Designing a minibinder against a Trametes YCII-related protein

The starting design is a 64-residue minibinder that lays a beta sheet across a helical face of its target, a YCII-related domain-containing protein from Trametes.

Target sequence, which may be one domain of the protein: MSASTPTLNLFHVYAVDKPDSQRTKHAAQHLAQNTPHFQSGVIRLGGALLPADTKSTDPDATTKLNGSFIIVQAESIDVVWGLIKKDVFYTSGEVWDLEKIFVTPVFIPLKEAKFY

Starting binder: MISTPIIGPRGERFYVAYVRQGDESTLVVIRDGENDPAARYDDPDLTEDEALDRARRAVREILR

Predicted complex (target, then binder):
């Protein structure tokens, strides 16, 4: 039996990769680990960061990924950090710079986003 | 790259991801509730079309 529906508290997670990030090595595990969170709605949106001089439409953009962002629905910031600290991008020590992970509550006035 | 759950005969749930980046490809199978992969295959010759069948075989072996 599930608990009562949690309040819709939203958090933005911004995580910067190490300069010598092993993102490709861990990407499949990262996706597999987070699939249930996308299915349950715990993670509402997620993606990868690009360098400041790269546009998402550049043909080689996906070879330059240097970080992650997600929007998380959770009851508290501590729950969000629990997700982050279980992620292989965190636990491997080889992807995210652990001093450059930033979590902040956010307010999102638009109900839906459309891309492309 | 799409993760498709595989459901075992007793309702066991496994999450699957296949990623190809350049000449590298990785298939990972993770059992629901666990953090470490139950199986991982780093095989540059494995295609996305083959990945689901490979994952289903891995699950059958895990559940033996």
């Amino acid at each position: 039996m599930s608990a009562s529906t949690p309040t819709l508290n939203l958090f933005h997670v911004y995580a910067v990769d190490k300069p010598d990030s092993q993102r490709t090595k861990h990407a499949a595990q990262h996706l597999a680990q987070n699939t249930p969170h996308f299915q349950s709605g715990v993670i509402r949106l997620g993606g990868a960061l690009l360098p400041a001089d790269t546009k998402s439409t550049d043909p080689d953009a996906t070879t330059k990924l240097n970080g992650s962002f997600i929007i998380v629905q959770a009851e508290s910031i501590d729950v969000v950090w629990g997700l982050i600290k279980k992620d292989v991008f965190y636990t491997s020590g080889e992807v995210w710079d652990l001093e450059k992970i930033f979590v902040t509550p956010v307010f999102i006035p638009l109900k839906e986003a459309k891309f492309y | 790259m799409i993760s498709t759950p595989i459901i075992g005969p007793r309702g066991e749930r496994f999450y699957v991801a296949y990623v190809r980046q350049g000449d590298e490809s990785t298939l990972v199978v993770i059992r629901d509730g666990e953090n470490d992969p139950a199986a991982r295959y780093d095989d540059p010759d494995l295609t996305e079309d083959e990945a689901l069948d490979r994952a289903r075989r891995a699950v059958r072996e895990i559940l033996r």

At the centre, binder Ala17, Val19, Thr26, Val28 and Ile30 cover the target's stretch from Ala27 to Gln33. Binder Tyr15 lies against target Thr35 and Pro36. Around the edges, binder Gln21 hydrogen-bonds to target Thr24, binder Arg40 to the backbone of target Lys25, and binder Asn35 to target Gln33 and the backbone of target Lys86.

All structures and binding effects here are computed, not measured, and may be mistaken. Each step changes the incumbent, the best design so far, and is compared with it.

Step 1. Serine in place of Asp36 and glutamate in place of Arg40 give a far poorer predicted binder. Loop position 36 only grazes the target either way. On the fourth strand, Arg40's hydrogen bond to the target Lys25 backbone gives way to glutamate packing on target Ala28. Glutamate cannot donate such a bond, which may be why the binder shifts, gaining contacts near target Gln39 while its Ala17 and Val19 lose some of their central packing.

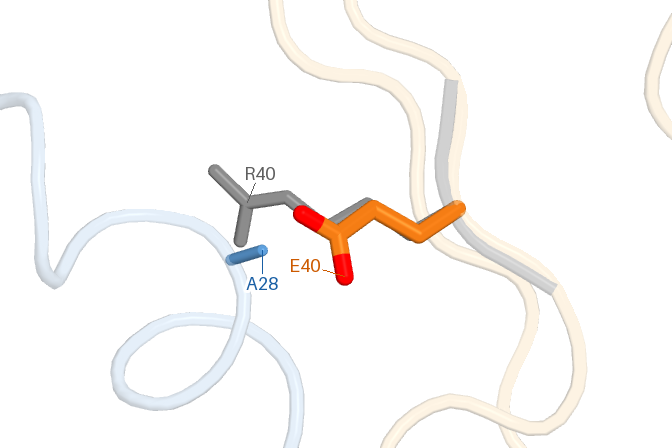
Glutamate in place of Arg40 near target Ala28, with the old binder laid onto the new pose, the old side chain gray, the new one orange and target residues blue. Dashes in these pictures mark polar contacts in a single prediction; the text follows the consensus of the predictions, so the two can differ.

Step 2. With asparagine in place of Tyr15 and aspartate in place of Gln21, the design is predicted to bind more tightly. Both sit on the second strand. Asn15 still packs against target Thr35 and Pro36, and Asp21 keeps the hydrogen bond and packing at target Thr24. These unchanged contacts do not explain the gain. Both changes pass into the incumbent.

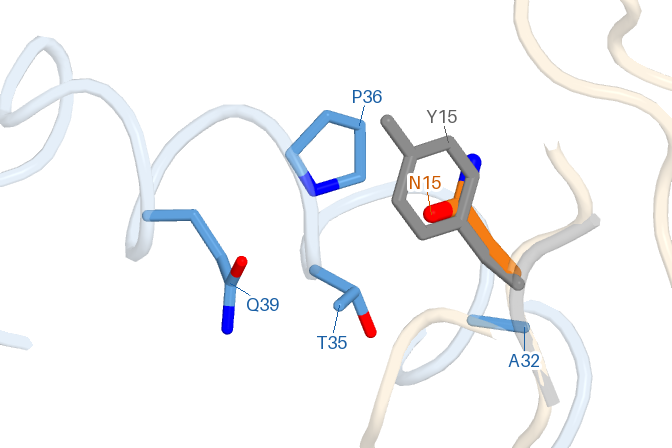
Asparagine in place of Tyr15, beside target Ala32, Thr35, Pro36 and Gln39.

Step 3. Alanine in place of Ser3 and aspartate in place of Glu50 make a better predicted binder. On the first strand, Ser3 packs on target Leu31 and hydrogen-bonds to target Thr35, whereas alanine only brushes them. Position 50, in the binder's helix, has no steady contact with the target. The contacts offer no reason for the improvement, and the pair is carried forward.

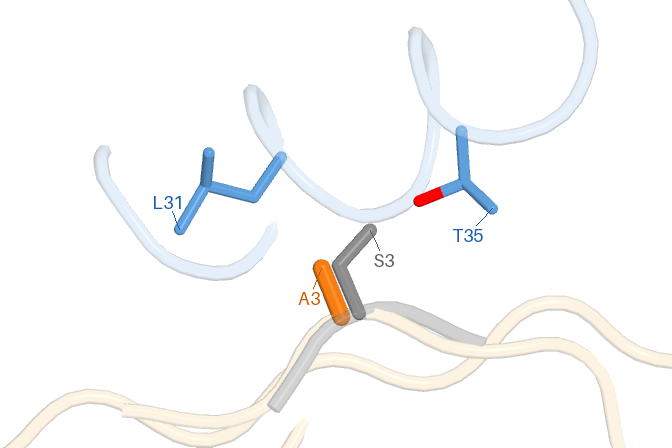
Alanine in place of Ser3, beside target Leu31 and Thr35.

Step 4. Asparagine in place of Asp32, with tyrosine in place of Arg40, is predicted to bind more weakly. Loop position 32 remains at the fringe of target Pro36. Tyr40 only skims target Lys25 and Gln29, and the backbone hydrogen bond is gone. As in step 1, the result suggests that arginine's long, flexible donor suits this edge.

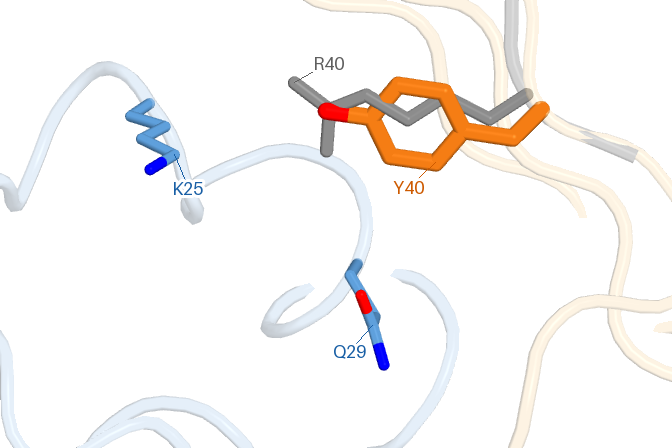
Tyrosine in place of Arg40, near target Lys25 and Gln29.

Step 5. Histidine in place of Pro5 and tyrosine in place of Asn15 yield a better predicted binder. On the first strand, proline's packing against target Gln39 becomes a hydrogen bond from histidine. Asn15 by now packs only on target Pro36, while the restored tyrosine reaches target Thr35 too. Binder Val28 also gains contact with target Ala32. The new bond or the broader coverage could be responsible, and both changes join the incumbent.

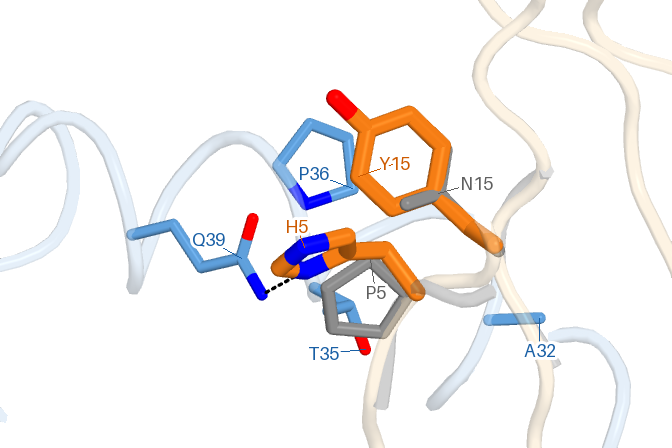
Tyrosine in place of Asn15 and histidine in place of Pro5, with target Thr35, Pro36 and Gln39.

Step 6. Isoleucine in place of Tyr15 and leucine in place of Ile30 produce a far poorer predicted binder. Ile15 packs on target Thr35 and Pro36 and adds target Ala32. Leu30, on the third strand, keeps isoleucine's partners, target Ala32 and Gln33. Binder Val28 loses target Ala32, but the contacts hardly account for so large a drop. Side-chain shape may matter here as well as hydrophobicity.

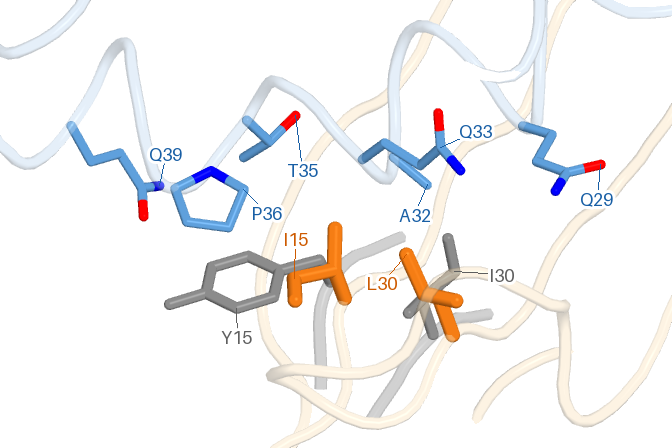
Isoleucine in place of Tyr15 and leucine in place of Ile30, around target Ala32, Gln33, Thr35 and Pro36.

Step 7. Predicted binding is weaker with histidine in place of Tyr15 and glycine in place of Ala17. The smaller ring holds target Pro36 but lets go of target Thr35. Without its methyl group, position 17 scarcely reaches target Ala28, Leu31 and Ala32. Either loss of packing might be the cause.

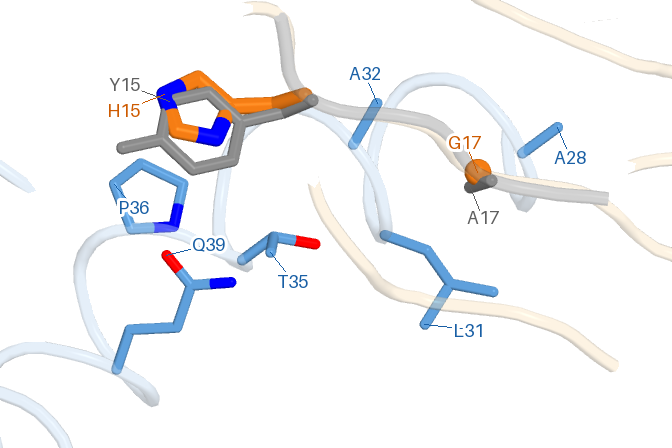
Histidine in place of Tyr15 and glycine in place of Ala17, facing target Ala28, Leu31, Ala32, Thr35 and Pro36.

Step 8. Tyrosine in place of Arg13 and histidine in place of Tyr15 make a far poorer predicted binder. Arg13, on the second strand, hardly meets target Gln39. Tyr13 hydrogen-bonds to it, but binder His5 loses its own bond there, so one partner seems merely to replace another. His15 again misses target Thr35, and binder Val28 slips off target Ala32.

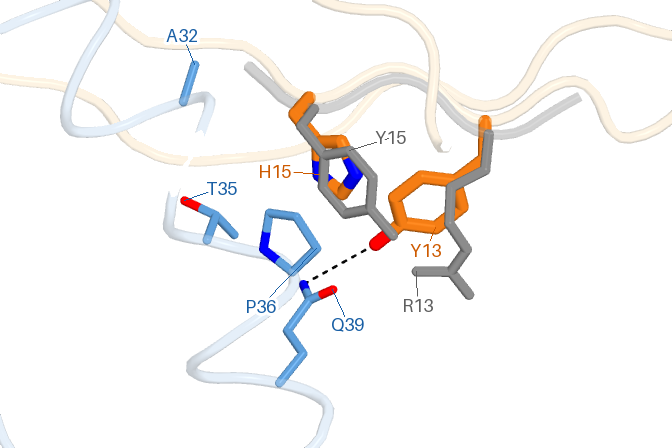
Histidine in place of Tyr15 and tyrosine in place of Arg13, near target Thr35, Pro36 and Gln39.

Step 9. With glutamate in place of Ala3 and alanine in place of Val28, the binder is predicted to bind much more weakly. No reliable bound arrangement emerges, so only the old contacts can guide us. Binder Val28 covers target Ala28, Gln29 and Ala32, and shrinking it could leave a central gap. Glutamate also brings a charge close to target Thr35.

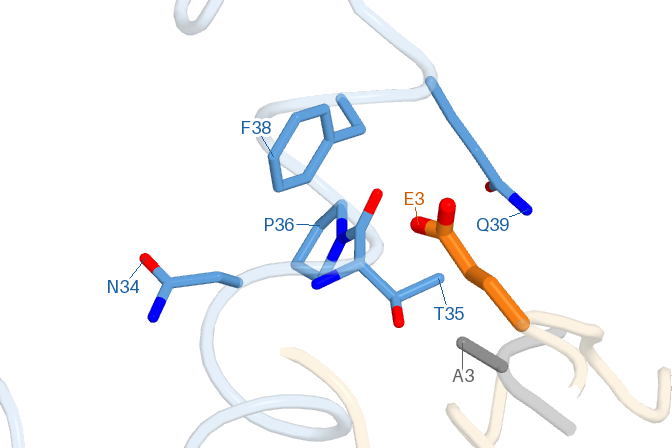
Glutamate in place of Ala3 near target Thr35, Phe38 and Gln39, with the variant laid onto the earlier design's pose.

Step 10. Isoleucine in place of Ala3 and arginine in place of Asn35 give a far poorer predicted binder. Its placement on the target is uncertain. In the incumbent, Ala3 is marginal, while loop residue Asn35 hydrogen-bonds to target Gln33 and the backbone of target Lys86. A short amide both donates and accepts hydrogen bonds, and the longer, positive arginine may be unable to reproduce that arrangement.

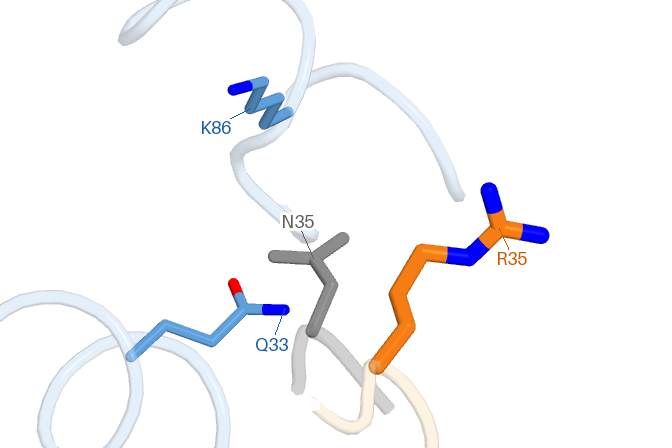
Arginine in place of Asn35, with target Gln33 and Lys86.

Step 11. Glycine in place of Ala17 and alanine in place of Val19 leave predicted binding about the same. Gly17 again has little contact with target Ala28, Leu31 and Ala32, while Ala19 retains valine's packing on target Ala27 and Ala28. This part of the second strand appears to tolerate smaller residues, which points toward His15 as the liability in step 7. The incumbent stays.

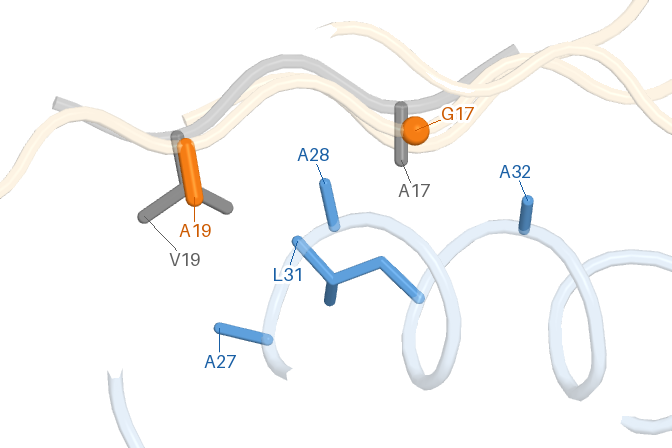
Alanine in place of Val19 and glycine in place of Ala17, opposite target Ala27, Ala28, Leu31 and Ala32.

Step 12. Histidine in place of Ala17, together with glutamate in place of Ile30, is predicted to bind far more weakly. The complex cannot be modelled with confidence. Ala17 sits close against target Ala28, Leu31 and Ala32, where a ring may not fit. Glutamate would replace isoleucine's nonpolar cover over target Ala32 and Gln33 with a charge that is costly to bury.

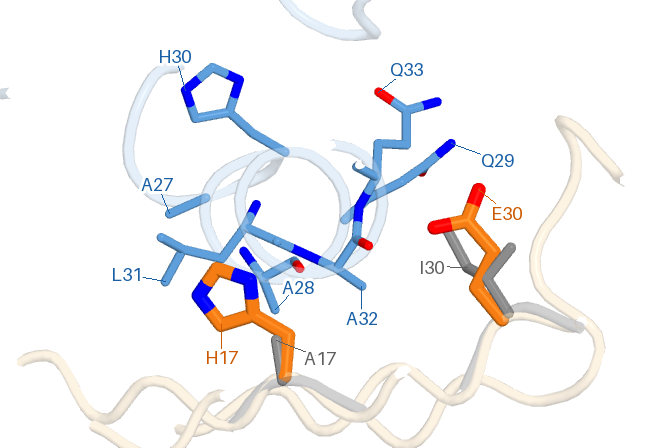
Histidine in place of Ala17 and glutamate in place of Ile30 along target Ala27 to Gln33, with the variant laid onto the earlier design's pose.

Step 13. A design with arginine in place of Tyr15 and histidine in place of Val19 is a far poorer predicted binder. It finds no dependable position on the target. The changes remove tyrosine's ring from target Thr35 and Pro36 and valine's compact surface from target Ala27 and Ala28. These largely nonpolar patches probably offer little to big polar side chains.

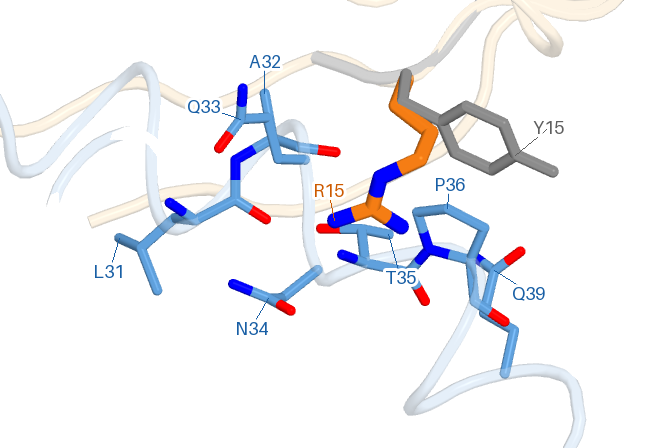
Arginine in place of Tyr15 near target Thr35 and Pro36, with the variant laid onto the earlier design's pose.

Step 14. Tryptophan in place of Ala3 and phenylalanine in place of Tyr15 weaken predicted binding. Where alanine only grazes target Thr35, tryptophan hydrogen-bonds to it and to the target Leu31 backbone, and packs on target Leu31 and Phe38. Phe15 keeps target Thr35 and Pro36 and adds target Ala32, which binder Val28 loses. The added contacts do not explain the decline, and they show that touching more of the target need not help.

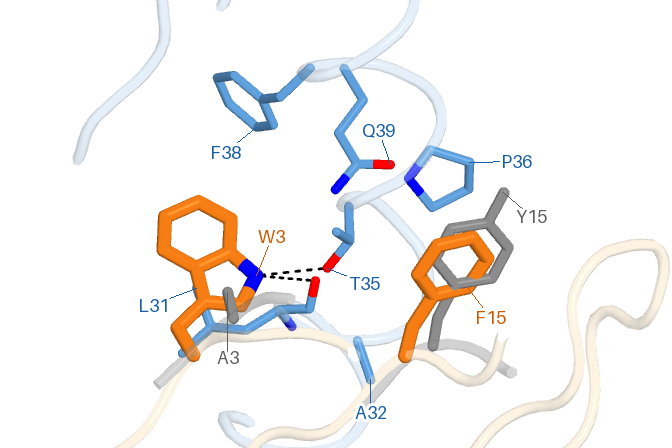
Phenylalanine in place of Tyr15 and tryptophan in place of Ala3, among target Leu31, Ala32, Thr35, Pro36 and Phe38.

Step 15. With glutamate in place of Val19 and threonine in place of Val28, predicted binding is much weaker. No trustworthy pose results. The two valines flank target Ala28 from neighbouring strands. Threonine keeps valine's shape but adds a hydroxyl, and glutamate adds a charge. Either would plausibly give up water without finding a partner among the target's methyl groups.

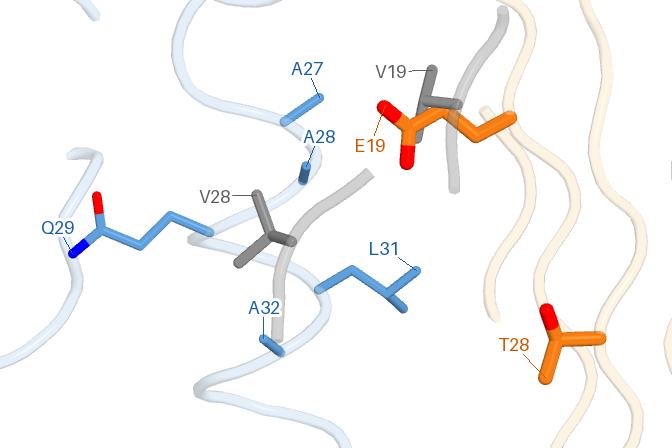
Glutamate in place of Val19 and threonine in place of Val28, around target Ala27, Ala28, Gln29 and Ala32.

Step 16. Aspartate in place of Tyr15 and valine in place of Ile30 make a far poorer predicted binder. Asp15 keeps target Pro36 but loses target Thr35, and Val30 keeps target Ala32 but loses target Gln33. Binder Val28 also parts from target Ala32. Thinner packing is a likely cause, and a new backbone hydrogen bond between binder Asn35 and target Gln29 does not make up for it.

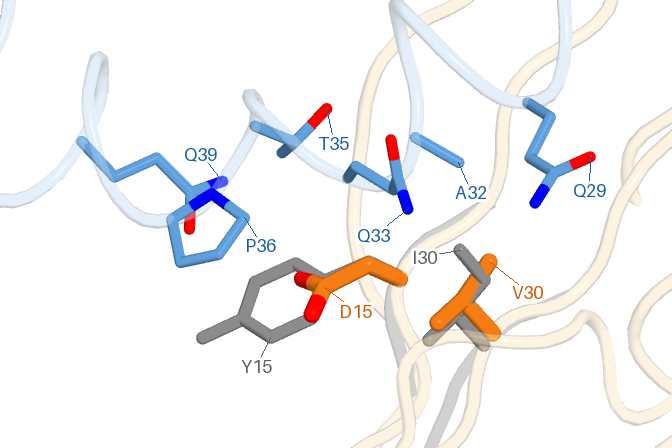
Aspartate in place of Tyr15 and valine in place of Ile30, with target Ala32, Gln33, Thr35 and Pro36.

Step 17. Lysine in place of both Tyr15 and Asn35 is predicted to bind far more weakly. Where the binder would sit is unclear. One lysine replaces the ring on target Thr35 and Pro36, and the other replaces the amide bonded to target Gln33 and Lys86. As in step 10, a positive charge near target Lys86 may be unwelcome.

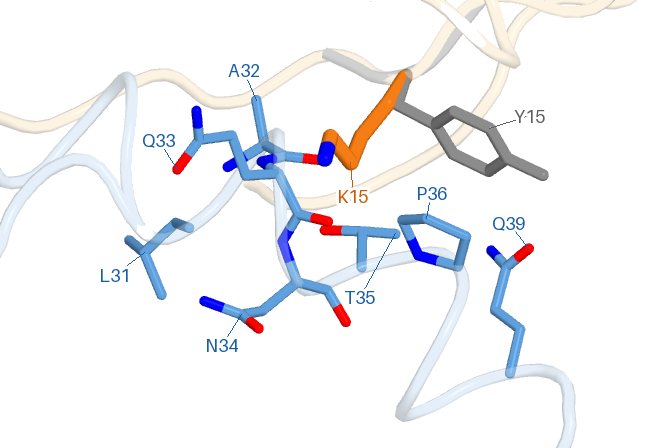
Lysine in place of Tyr15 near target Thr35 and Pro36, with the variant laid onto the earlier design's pose.

Step 18. Threonine in place of Ala3 and alanine in place of Ile30 result in a far poorer predicted binder. Again the docking is uncertain. Ala3 has little contact to lose, whereas Ile30 covers target Ala32 and Gln33. Every replacement of Ile30 comes with a large drop, suggesting a close fit, though none is tested alone.

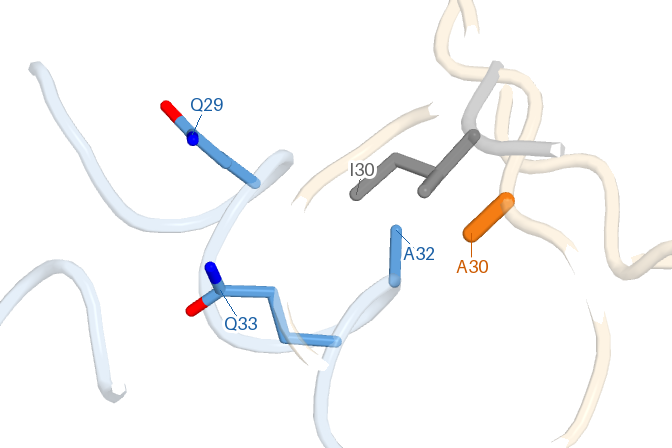
Alanine in place of Ile30, beside target Gln29, Ala32 and Gln33.

Step 19. Aspartate in place of His5 and glycine in place of Ala17 make little difference to predicted binding. Aspartate preserves the hydrogen bond to target Gln39, whose amide can pair with donors or acceptors. Gly17 once more loosens contact with target Ala28, Leu31 and Ala32, and binder Val28 loses target Ala32, so that last contact seems dispensable. The incumbent is retained.

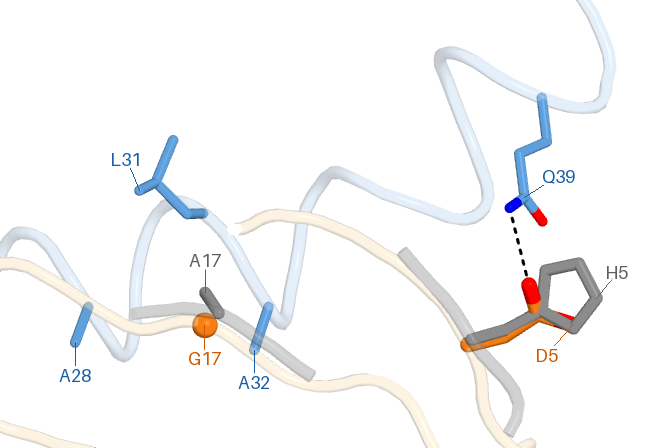
Glycine in place of Ala17 and aspartate in place of His5, with target Ala28, Leu31, Ala32 and Gln39.

The best design overall is the one from step 5, a far better predicted binder than the start, with a confidently modelled interface. It carries alanine in place of Ser3, histidine in place of Pro5, aspartate in place of Gln21 and aspartate in place of Glu50.

Final binder: MIATHIIGPRGERFYVAYVRDGDESTLVVIRDGENDPAARYDDPDLTEDDALDRARRAVREILR

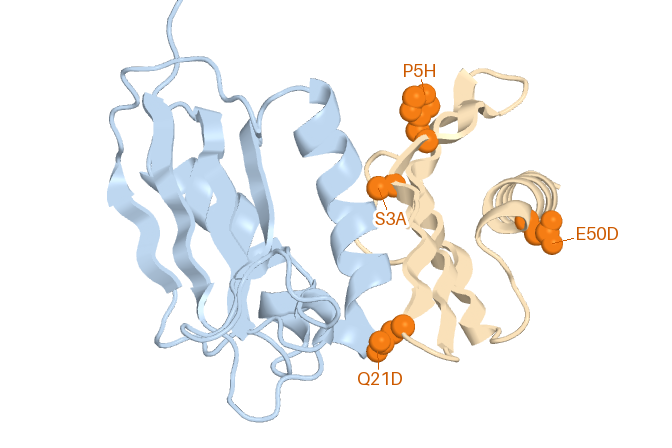
The whole final complex, with the target pale blue, the binder pale orange and side chains that differ from the start as orange spheres.

What does this target want? Since changes come in pairs, each single-position preference is an inference. The predictions favor a compact, nonpolar sheet over target Ala27, Ala28, Leu31 and Ala32. That means a small residue at binder positions 17 and 19, valine at 28 and isoleucine at 30. Over target Thr35 and Pro36 they favor tyrosine at binder position 15, although asparagine also appears in an improved design.

At the rim, the predictions favor hydrogen-bonding side chains: histidine or aspartate at binder position 5 for target Gln39, asparagine at 35 for target Gln33 and the Lys86 backbone, and arginine at 40 for the target Lys25 backbone. Aspartate at binder position 21 fits against target Thr24, and position 3 does well as a small residue. They weigh against bulky or polar groups in the centre, trimming Val28 or Ile30, and positive charges at binder positions 15 and 35.